The starting design was a 64-residue minibinder, modelled with its second strand paired against a strand of the target, an IS200-like transposase from Gracilimonas.

Target sequence: MGRSRYKFHEEYYPYFITSTILEELPLLSKPQIAQILLDQFIFMQKEKQVTLYAYVIMPNHFHAIVQGENLGNSLRLTKSYIARKTLEYLKQNEHTRWLNKLKWNKKSHKAGRTYQLWQEGSHPVQLNSSDMVHQKMEYLHANPVSSGFVDEPAD

Starting binder sequence: MKFEPDMVTVQFPFGIILVANKSEKDKEDLKKDSPEIRKLFLDFIEWVKEDKKAAEEYLKRRNQ

Computed backbone of the complex, before any changes:
Amino acid sequence: MGRSRYKFHEEYYPYFITSTILEELPLLSKPQIAQILLDQFIFMQKEKQVTLYAYVIMPNHFHAIVQGENLGNSLRLTKSYIARKTLEYLKQNEHTRWLNKLKWNKKSHKAGRTYQLWQEGSHPVQLNSSDMVHQKMEYLHANPVSSGFVDEPAD
Amino acid sequence: MKFEPDMVTVQFPFGIILVANKSEKDKEDLKKDSPEIRKLFLDFIEWVKEDKKAAEEYLKRRNQ
Repeated sequence: MGRSRYKFHEEYYPYFITSTILEELPLLSKPQIAQILLDQFIFMQKEKQVTLYAYVIMPNHFHAIVQGENLGNSLRLTKSYIARKTLEYLKQNEHTRWLNKLKWNKKSHKAGRTYQLWQEGSHPVQLNSSDMVHQKMEYLHANPVSSGFVDEPAD
Repeated sequence: MKFEPDMVTVQFPFGIILVANKSEKDKEDLKKDSPEIRKLFLDFIEWVKEDKKAAEEYLKRRNQ
């Protein structure tokens, strides 16, 4: 049973990842919260030996194409840090309704964790062929397009 | 917002941000991948540059 199978040759392949905020709350449309992500993406590239080739930040989720050593652990720590800083921002700015949604929809009952920012069950996709890389790059590009403003080109 | 200098960054309406990495150092990190994958990333950078141009023109039209 395959815990190790999608971590095989992890540093050799890039991965397509998705992370979605609980209840699809549009927290990332706030510039201060988006900056937390951007700062952590910079940190991960500088300090964690992870390369970000491309990413899109949507109001309630992000996608990224990433490559690096120990990628699973680096992503877990990065997402945990983003969650902590986002919750600090929400508390400091008294965003009570959003905080309550993150508290009420928490999937963990452990005492050391009051809130949950990220949906569980996100599954990285190993990009082991040029066709897969192309497919996911088109998917990243299509996210802004599906928002209805960029690429209905005049032809 | 503050971005890394080796990135092409497009900010769209509704807080959507698209980023492509153009770092020469990170292209060396792709040498474990096929040259085809490297070319796909280069093509994607040009794509994002076109998106940036389109987004800027859209905002100009709204501000008229």

Binder residues I17, V19 and N21 formed backbone hydrogen bonds with target I57, Y55 and Y53. The binder's second helix laid I37, L40, F41 and F44 on a largely hydrophobic surface around target V133 and M137. Its first helix lay near target T51 and Y53, and its N-terminal loop followed the target helix from P31 to Q45. All structures were computed, and each mutation's effect was inferred from the predicted interface rather than measured. Mutations refer to the binder, and each mutant was compared with the working design, the best sequence up to that point.

For the D33L mutant, binding was expected to be weaker than the starting design's. Binder D33, in the loop between the helices, had only grazed target Y12, yet with leucine the binder could not be placed reliably. The contacts did not explain this, although aspartate often suits turns better than leucine does.

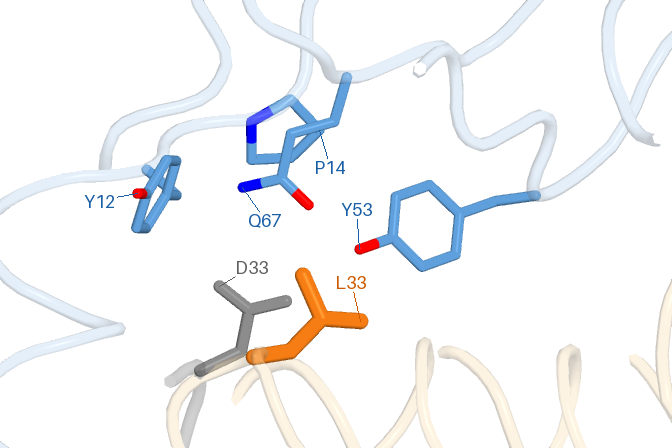
D33L is shown near target Y12, P14, Y53 and Q67, with the old side chain in gray, the new one in orange and target residues in blue. Each close-up shows one of several predicted models, with close polar atoms joined by dashes; the text follows the consensus of the predictions, so the two can differ.

The paired mutations E4F and E36Q seemed to hurt predicted binding severely. Binder E4 had rested on target I42 and hydrogen-bonded to Q45, while binder E36, in the second helix, had bonded to target S130. The mutant had no dependable docking geometry. Phenylalanine cannot replace glutamate's hydrogen bond, but neither mutation was tested alone.

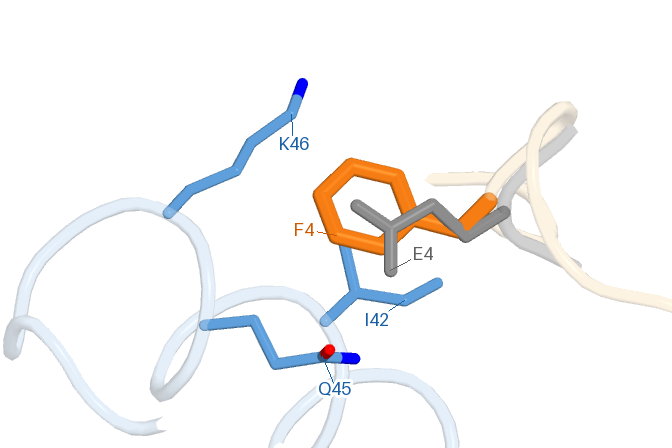
E4F is shown with target I42, Q45 and K46.

Predicted affinity after M1F and F44T stood far below that of the working design. Binder M1 had contacted target P31, A34 and L38, and binder F44 had covered target A54, M137 and L140. No credible complex emerged. Small, polar threonine may have left that hydrophobic patch underfilled, though M1F could also have contributed.

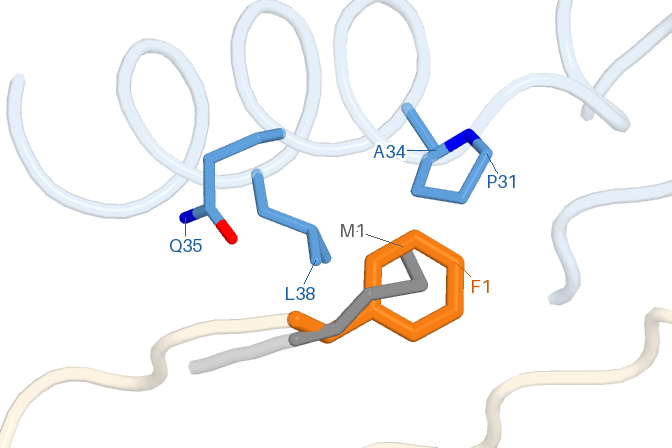
M1F is shown with target P31, A34, Q35 and L38.

The E4D mutation raised modelled binding and was carried forward. The shorter acid in the N-terminal loop stayed against target I42 but gave up the hydrogen bond to target Q45, which now bonded to binder N21. Binder P13 also gained contact with target G148. Shortening the side chain may have freed Q45 for a partner on the paired strand.

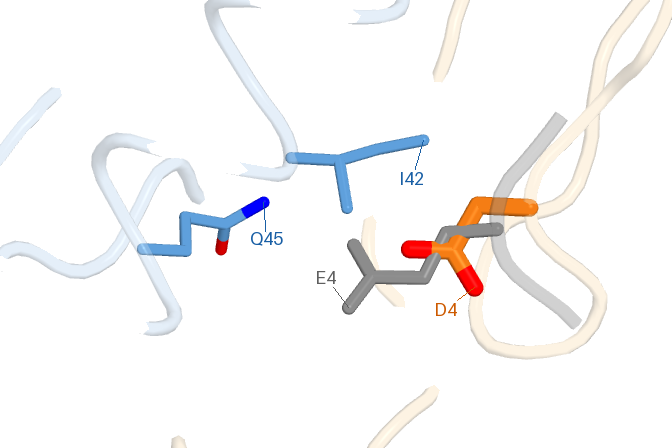
E4D is shown beside target I42 and Q45.

After W47K, the computed affinity for the target was higher, and the mutation was kept. In the second helix, tryptophan had leaned on target E138 and H141 and hydrogen-bonded to the latter, whereas lysine only brushed both. A positive charge near the acidic E138 may have been favorable, but direct contacts did not account for the gain.

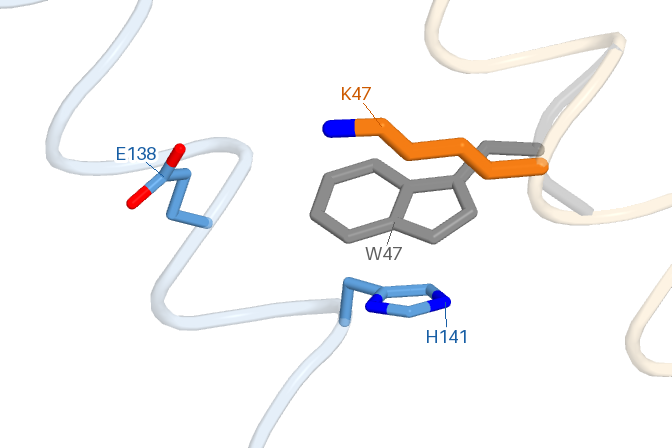
W47K is shown beside target E138 and H141.

In terms of predicted binding, G15A made the binder far inferior to the working design. Glycine, at the start of the second strand, had lain lightly against target L28, S29 and I57. Alanine pressed on S29, while binder I16 lost target P59 and binder M1 lost target Q35. The site probably lacked room for a methyl group or needed glycine's backbone freedom.

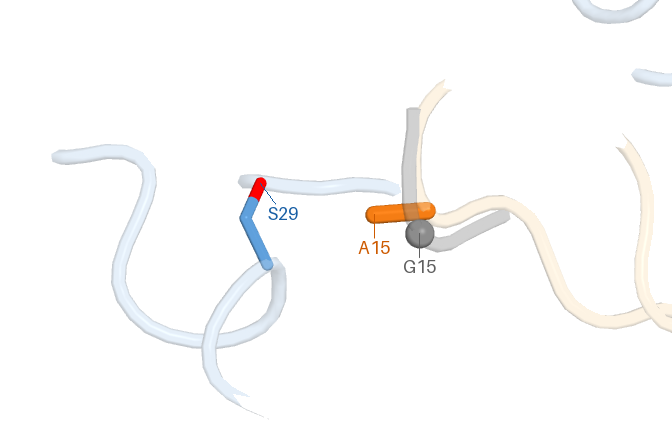
G15A is shown next to target S29.

For the mutant carrying F14N and E36H, binding was expected to be on par with the working design's, and neither mutation was kept. Binder loop residue 14 exchanged marginal contacts with target S29, P59 and S147 for packing against G148. Histidine at binder position 36 lost the hydrogen bond to target S130, suggesting that this bond was dispensable or its loss was offset.

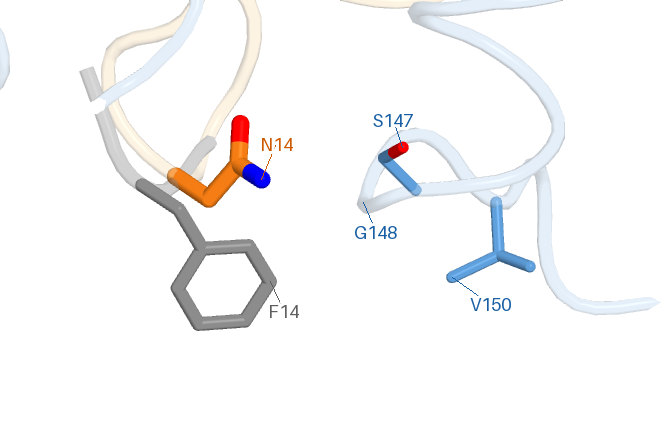
F14N is shown with target S147, G148 and V150.

The I16E mutation appeared to harm modelled binding greatly. From the second strand, isoleucine had nestled against target M58, P59 and P144, and with glutamate no trustworthy placement was found. The likely cause was the cost of burying a charge among nonpolar side chains.

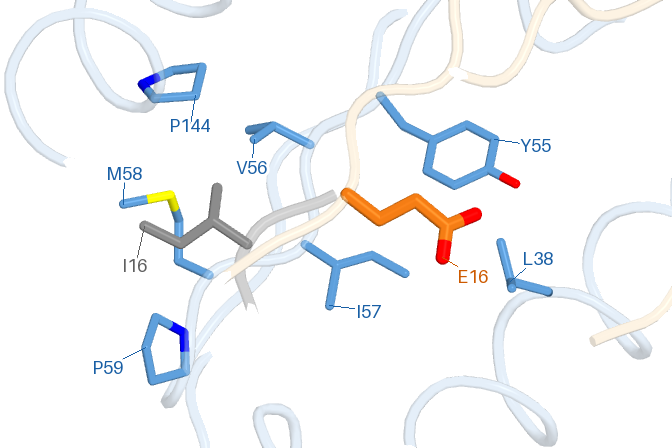
I16E is overlaid on the earlier design's pose, with target residues including M58, P59 and P144.

Computed affinity after L18F and F44V fell far below that of the working design. Binder L18, in the second strand, had contacted target V56 and P144, and binder F44 had met target A54, M137 and H141. The mutant's binding mode was uncertain. Both replacements were hydrophobic, so crowding at position 18, a cavity at position 44 or valine's poor helix propensity could have been responsible.

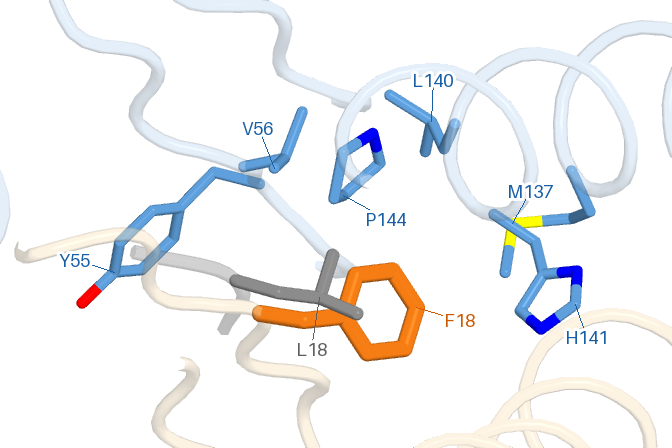
L18F is shown with target Y55, V56, M137, L140, H141 and P144.

Together, D26M and A54Y raised predicted binding, and both entered the working design. In the first helix, residue 26 shifted its contact from target T51 to Y53, whose ring is a good partner for methionine. In the second helix, tyrosine kept alanine's contact with target F149 while offering a broader, aromatic surface. Binder M7 also reached target I42. The two mutations' contributions could not be separated.

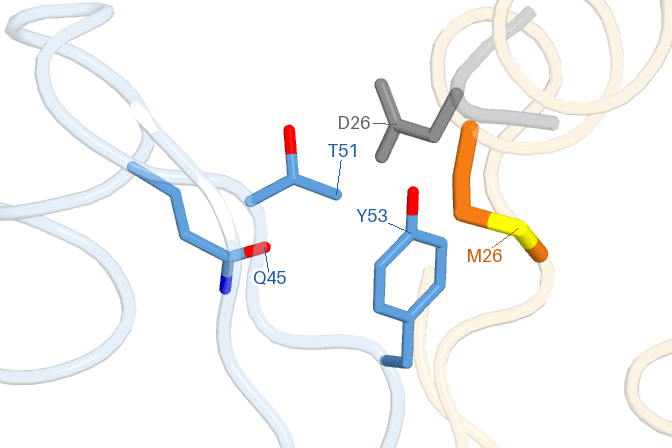
D26M is shown with target Q45, T51 and Y53.

After I16V and L18V, the modelled affinity was much lower. Binder I16 had contacted target M58, P59 and P144, and binder L18 had contacted target V56 and P144. The valines instead made backbone hydrogen bonds with target I57 and Y55, previously the partners of binder I17 and V19. The strand had apparently slipped out of register, suggesting that the larger side chains helped to align it.

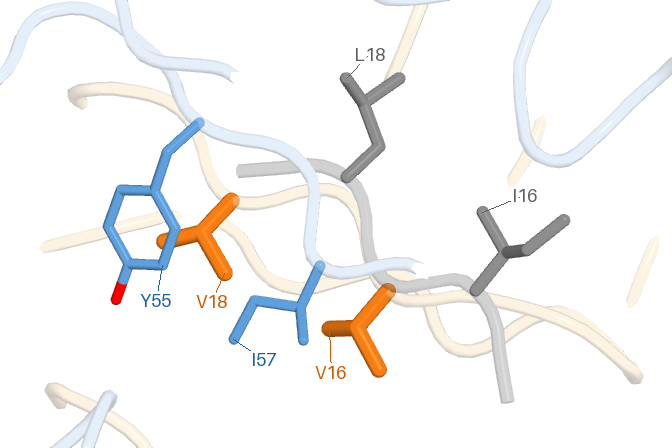
I16V and L18V are shown with target Y55 and I57, with the old binder superimposed on the new pose.

In terms of predicted binding, K2N and D4W left the binder on par with the working design, and they were not retained. Residue 2 kept its hydrogen bond to target Q35, which used the binder's backbone. Tryptophan preserved the contact with target I42 and added packing and a hydrogen bond to target D39. Position 4 could thus accommodate an aromatic ring here, but the extra contacts brought no net benefit.

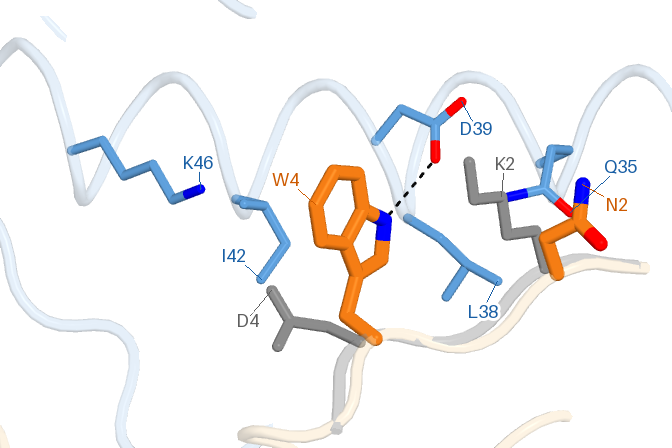
D4W and K2N are shown with target Q35, L38, D39, I42 and K46.

For the I17M mutant, binding was expected to match the working design's, and isoleucine stayed. Methionine maintained the strand's backbone bond to target I57 and also packed against that residue. Elsewhere, binder L18 traded target V56 for H141, binder F14 gained a backbone bond to target S29, and binder M7 and F12 each lost packing. These shifts may have cancelled out.

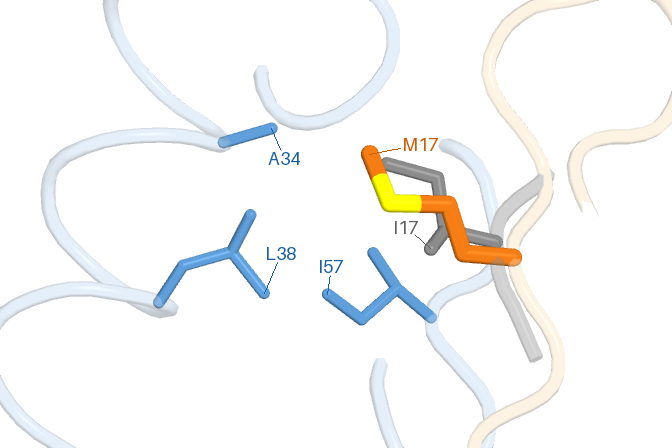
I17M is shown with target A34, L38 and I57.

The F44L mutation seemed to do little to predicted binding and was not adopted. Leucine no longer reached target A54 but held on to target M137 and H141, and binder L40 gained contact with M137. A sizeable aliphatic side chain therefore appeared able to stand in for the ring.

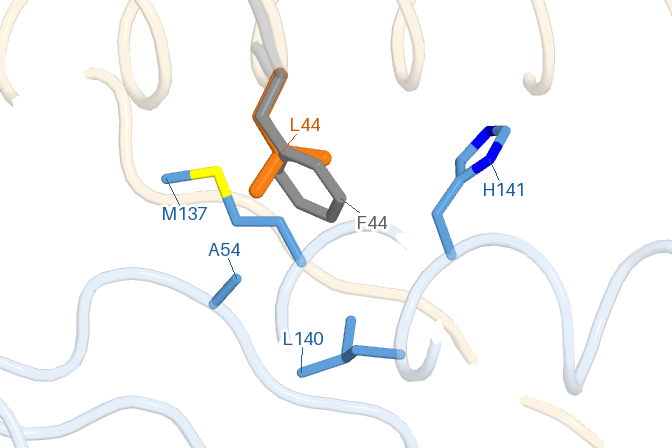
F44L is shown with target A54, M137, L140 and H141.

Predicted affinity after F14S and D29R stood above that of the working design, and both were carried forward. Where phenylalanine had made only glancing contacts, serine hydrogen-bonded to the backbone of target S147 and G148. In the first helix, aspartate had scarcely reached target T51, whereas arginine lay against target T51, Y53 and Q67 and bonded to Y53 and the Y12 backbone. Binder K25 also gained bonds to the backbone of target Q45 and K48. Either set of new polar contacts could have supplied the gain.

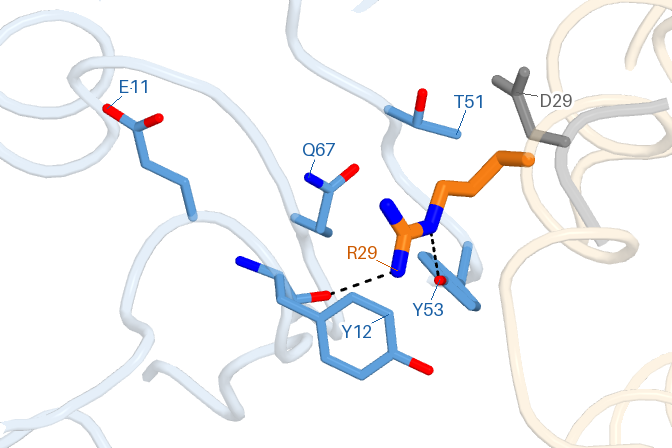
D29R is shown with target E11, Y12, T51, Y53 and Q67.

The M26S mutation kept modelled binding steady, and the working design was unchanged. Serine gave up most of methionine's contact with target T51 and Y53. Nearby, binder R29 released the target Y12 backbone and bonded instead to target T51 and the Q49 backbone. Methionine thus appeared dispensable, at least with that arginine present.

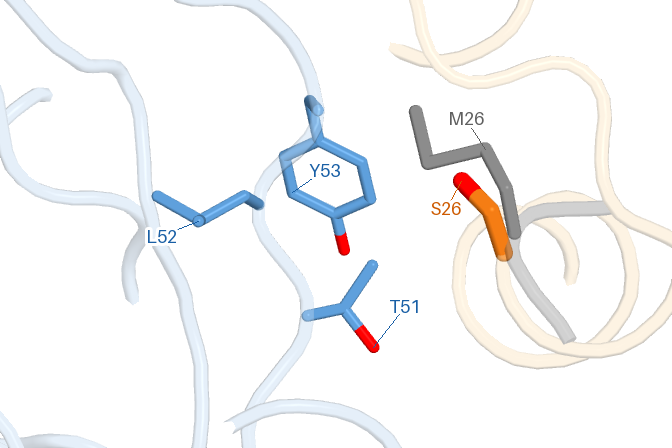
M26S is shown with target T51, L52 and Y53.

After P13V and K25R, the computed affinity was lower. Valine preserved the binder loop's contact with target F149. In the first helix, lysine had bonded to the backbone of target Q45, K48 and V50, but arginine found no stable partner, and binder R29 lost its bonds to target Y12 and Y53. Lysine's compact ammonium group may have fitted that site better, although a cost from P13V could not be excluded.

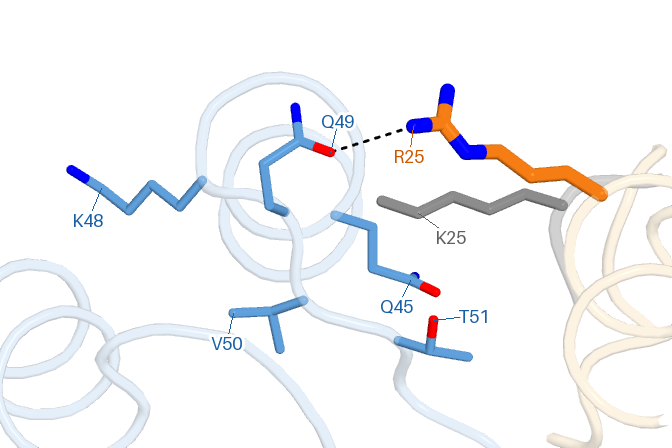
K25R is shown with target Q45, K48, Q49, V50 and T51.

In terms of expected binding, P13L made the binder greatly inferior to the working design. Proline had sat against target F149, and the leucine mutant could not be docked with any certainty. Because leucine is also hydrophobic, the loss may have reflected its shape or an altered loop conformation.

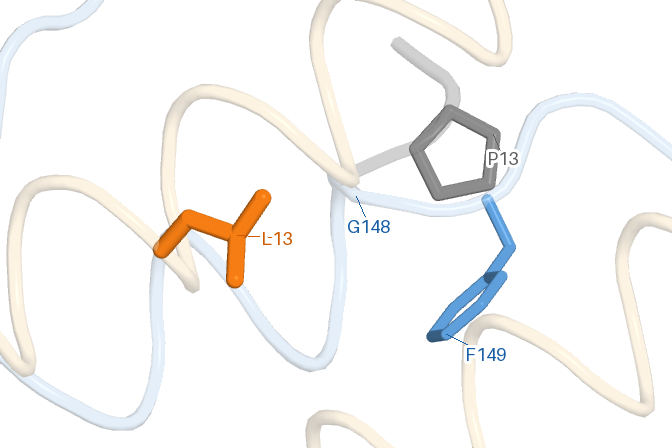
P13L is overlaid on the earlier design's pose, beside target G148 and F149.

For the mutant carrying P13E and Y58L, binding was expected to be about level with the working design's, and neither mutation was kept. Both original residues had packed against target F149. Glutamate only skimmed it, and leucine, late in the second helix, made no lasting contact. Binder F12 and S14 also lost packing with target G148. The contacts did not explain this tolerance, but proline was evidently not essential.

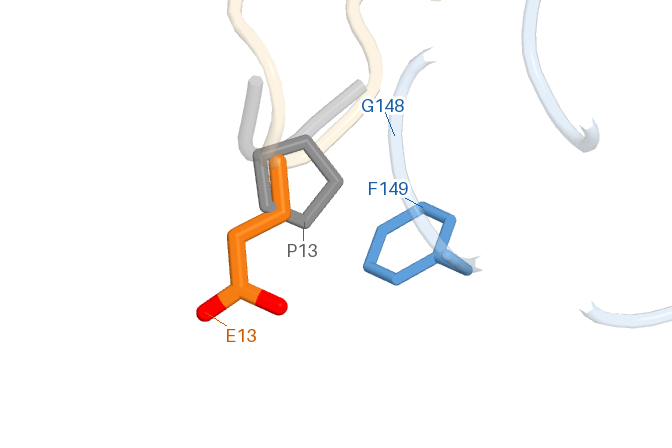
P13E is shown beside target G148 and F149.

The best design overall carried E4D, F14S, D26M, D29R, W47K and A54Y. Its interface was modelled with confidence, and it was predicted to bind far better than the starting design.

Final binder sequence: MKFDPDMVTVQFPSGIILVANKSEKMKERLKKDSPEIRKLFLDFIEKVKEDKKYAEEYLKRRNQ

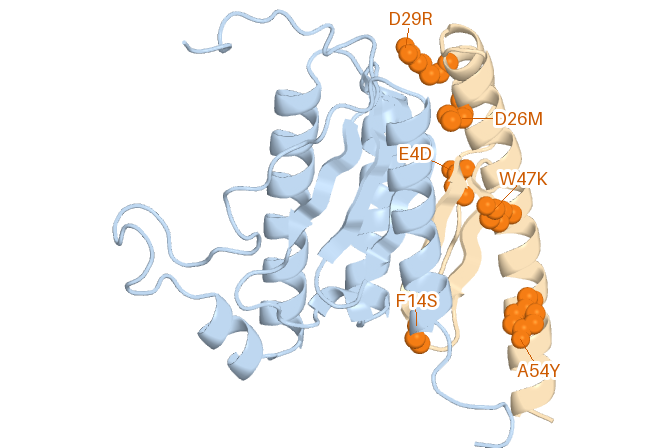
The whole final complex is shown with the target in pale blue, the binder in pale orange and the side chains that differ from the start as orange spheres.

For this target, the predictions favored a binder strand paired through positions 17, 19 and 21 with target I57, Y55 and Y53, supported by glycine at 15 and by hydrophobic I16 and L18 against target P144. Beside it, they favored a nonpolar helix face formed by binder positions 37, 40, 41 and 44, with phenylalanine or leucine at 44. At the rim, aspartate outranked glutamate at binder position 4, and lysine outranked tryptophan at 47. The top-ranked design also directed hydrogen bonds from S14, K25 and R29 to the target backbone and set Y54 against target F149, although the evidence for these came from paired mutations.

Binder positions 2, 17, 26 and 58 tolerated the alternatives tried on later working designs. The predictions argued against added bulk at 15, a negative charge at 16 and leucine at 13 or 33. They also disfavored shrinking 16 and 18 together and, with less certain attribution, phenylalanine at 18, arginine at 25 and small β-branched residues at 44.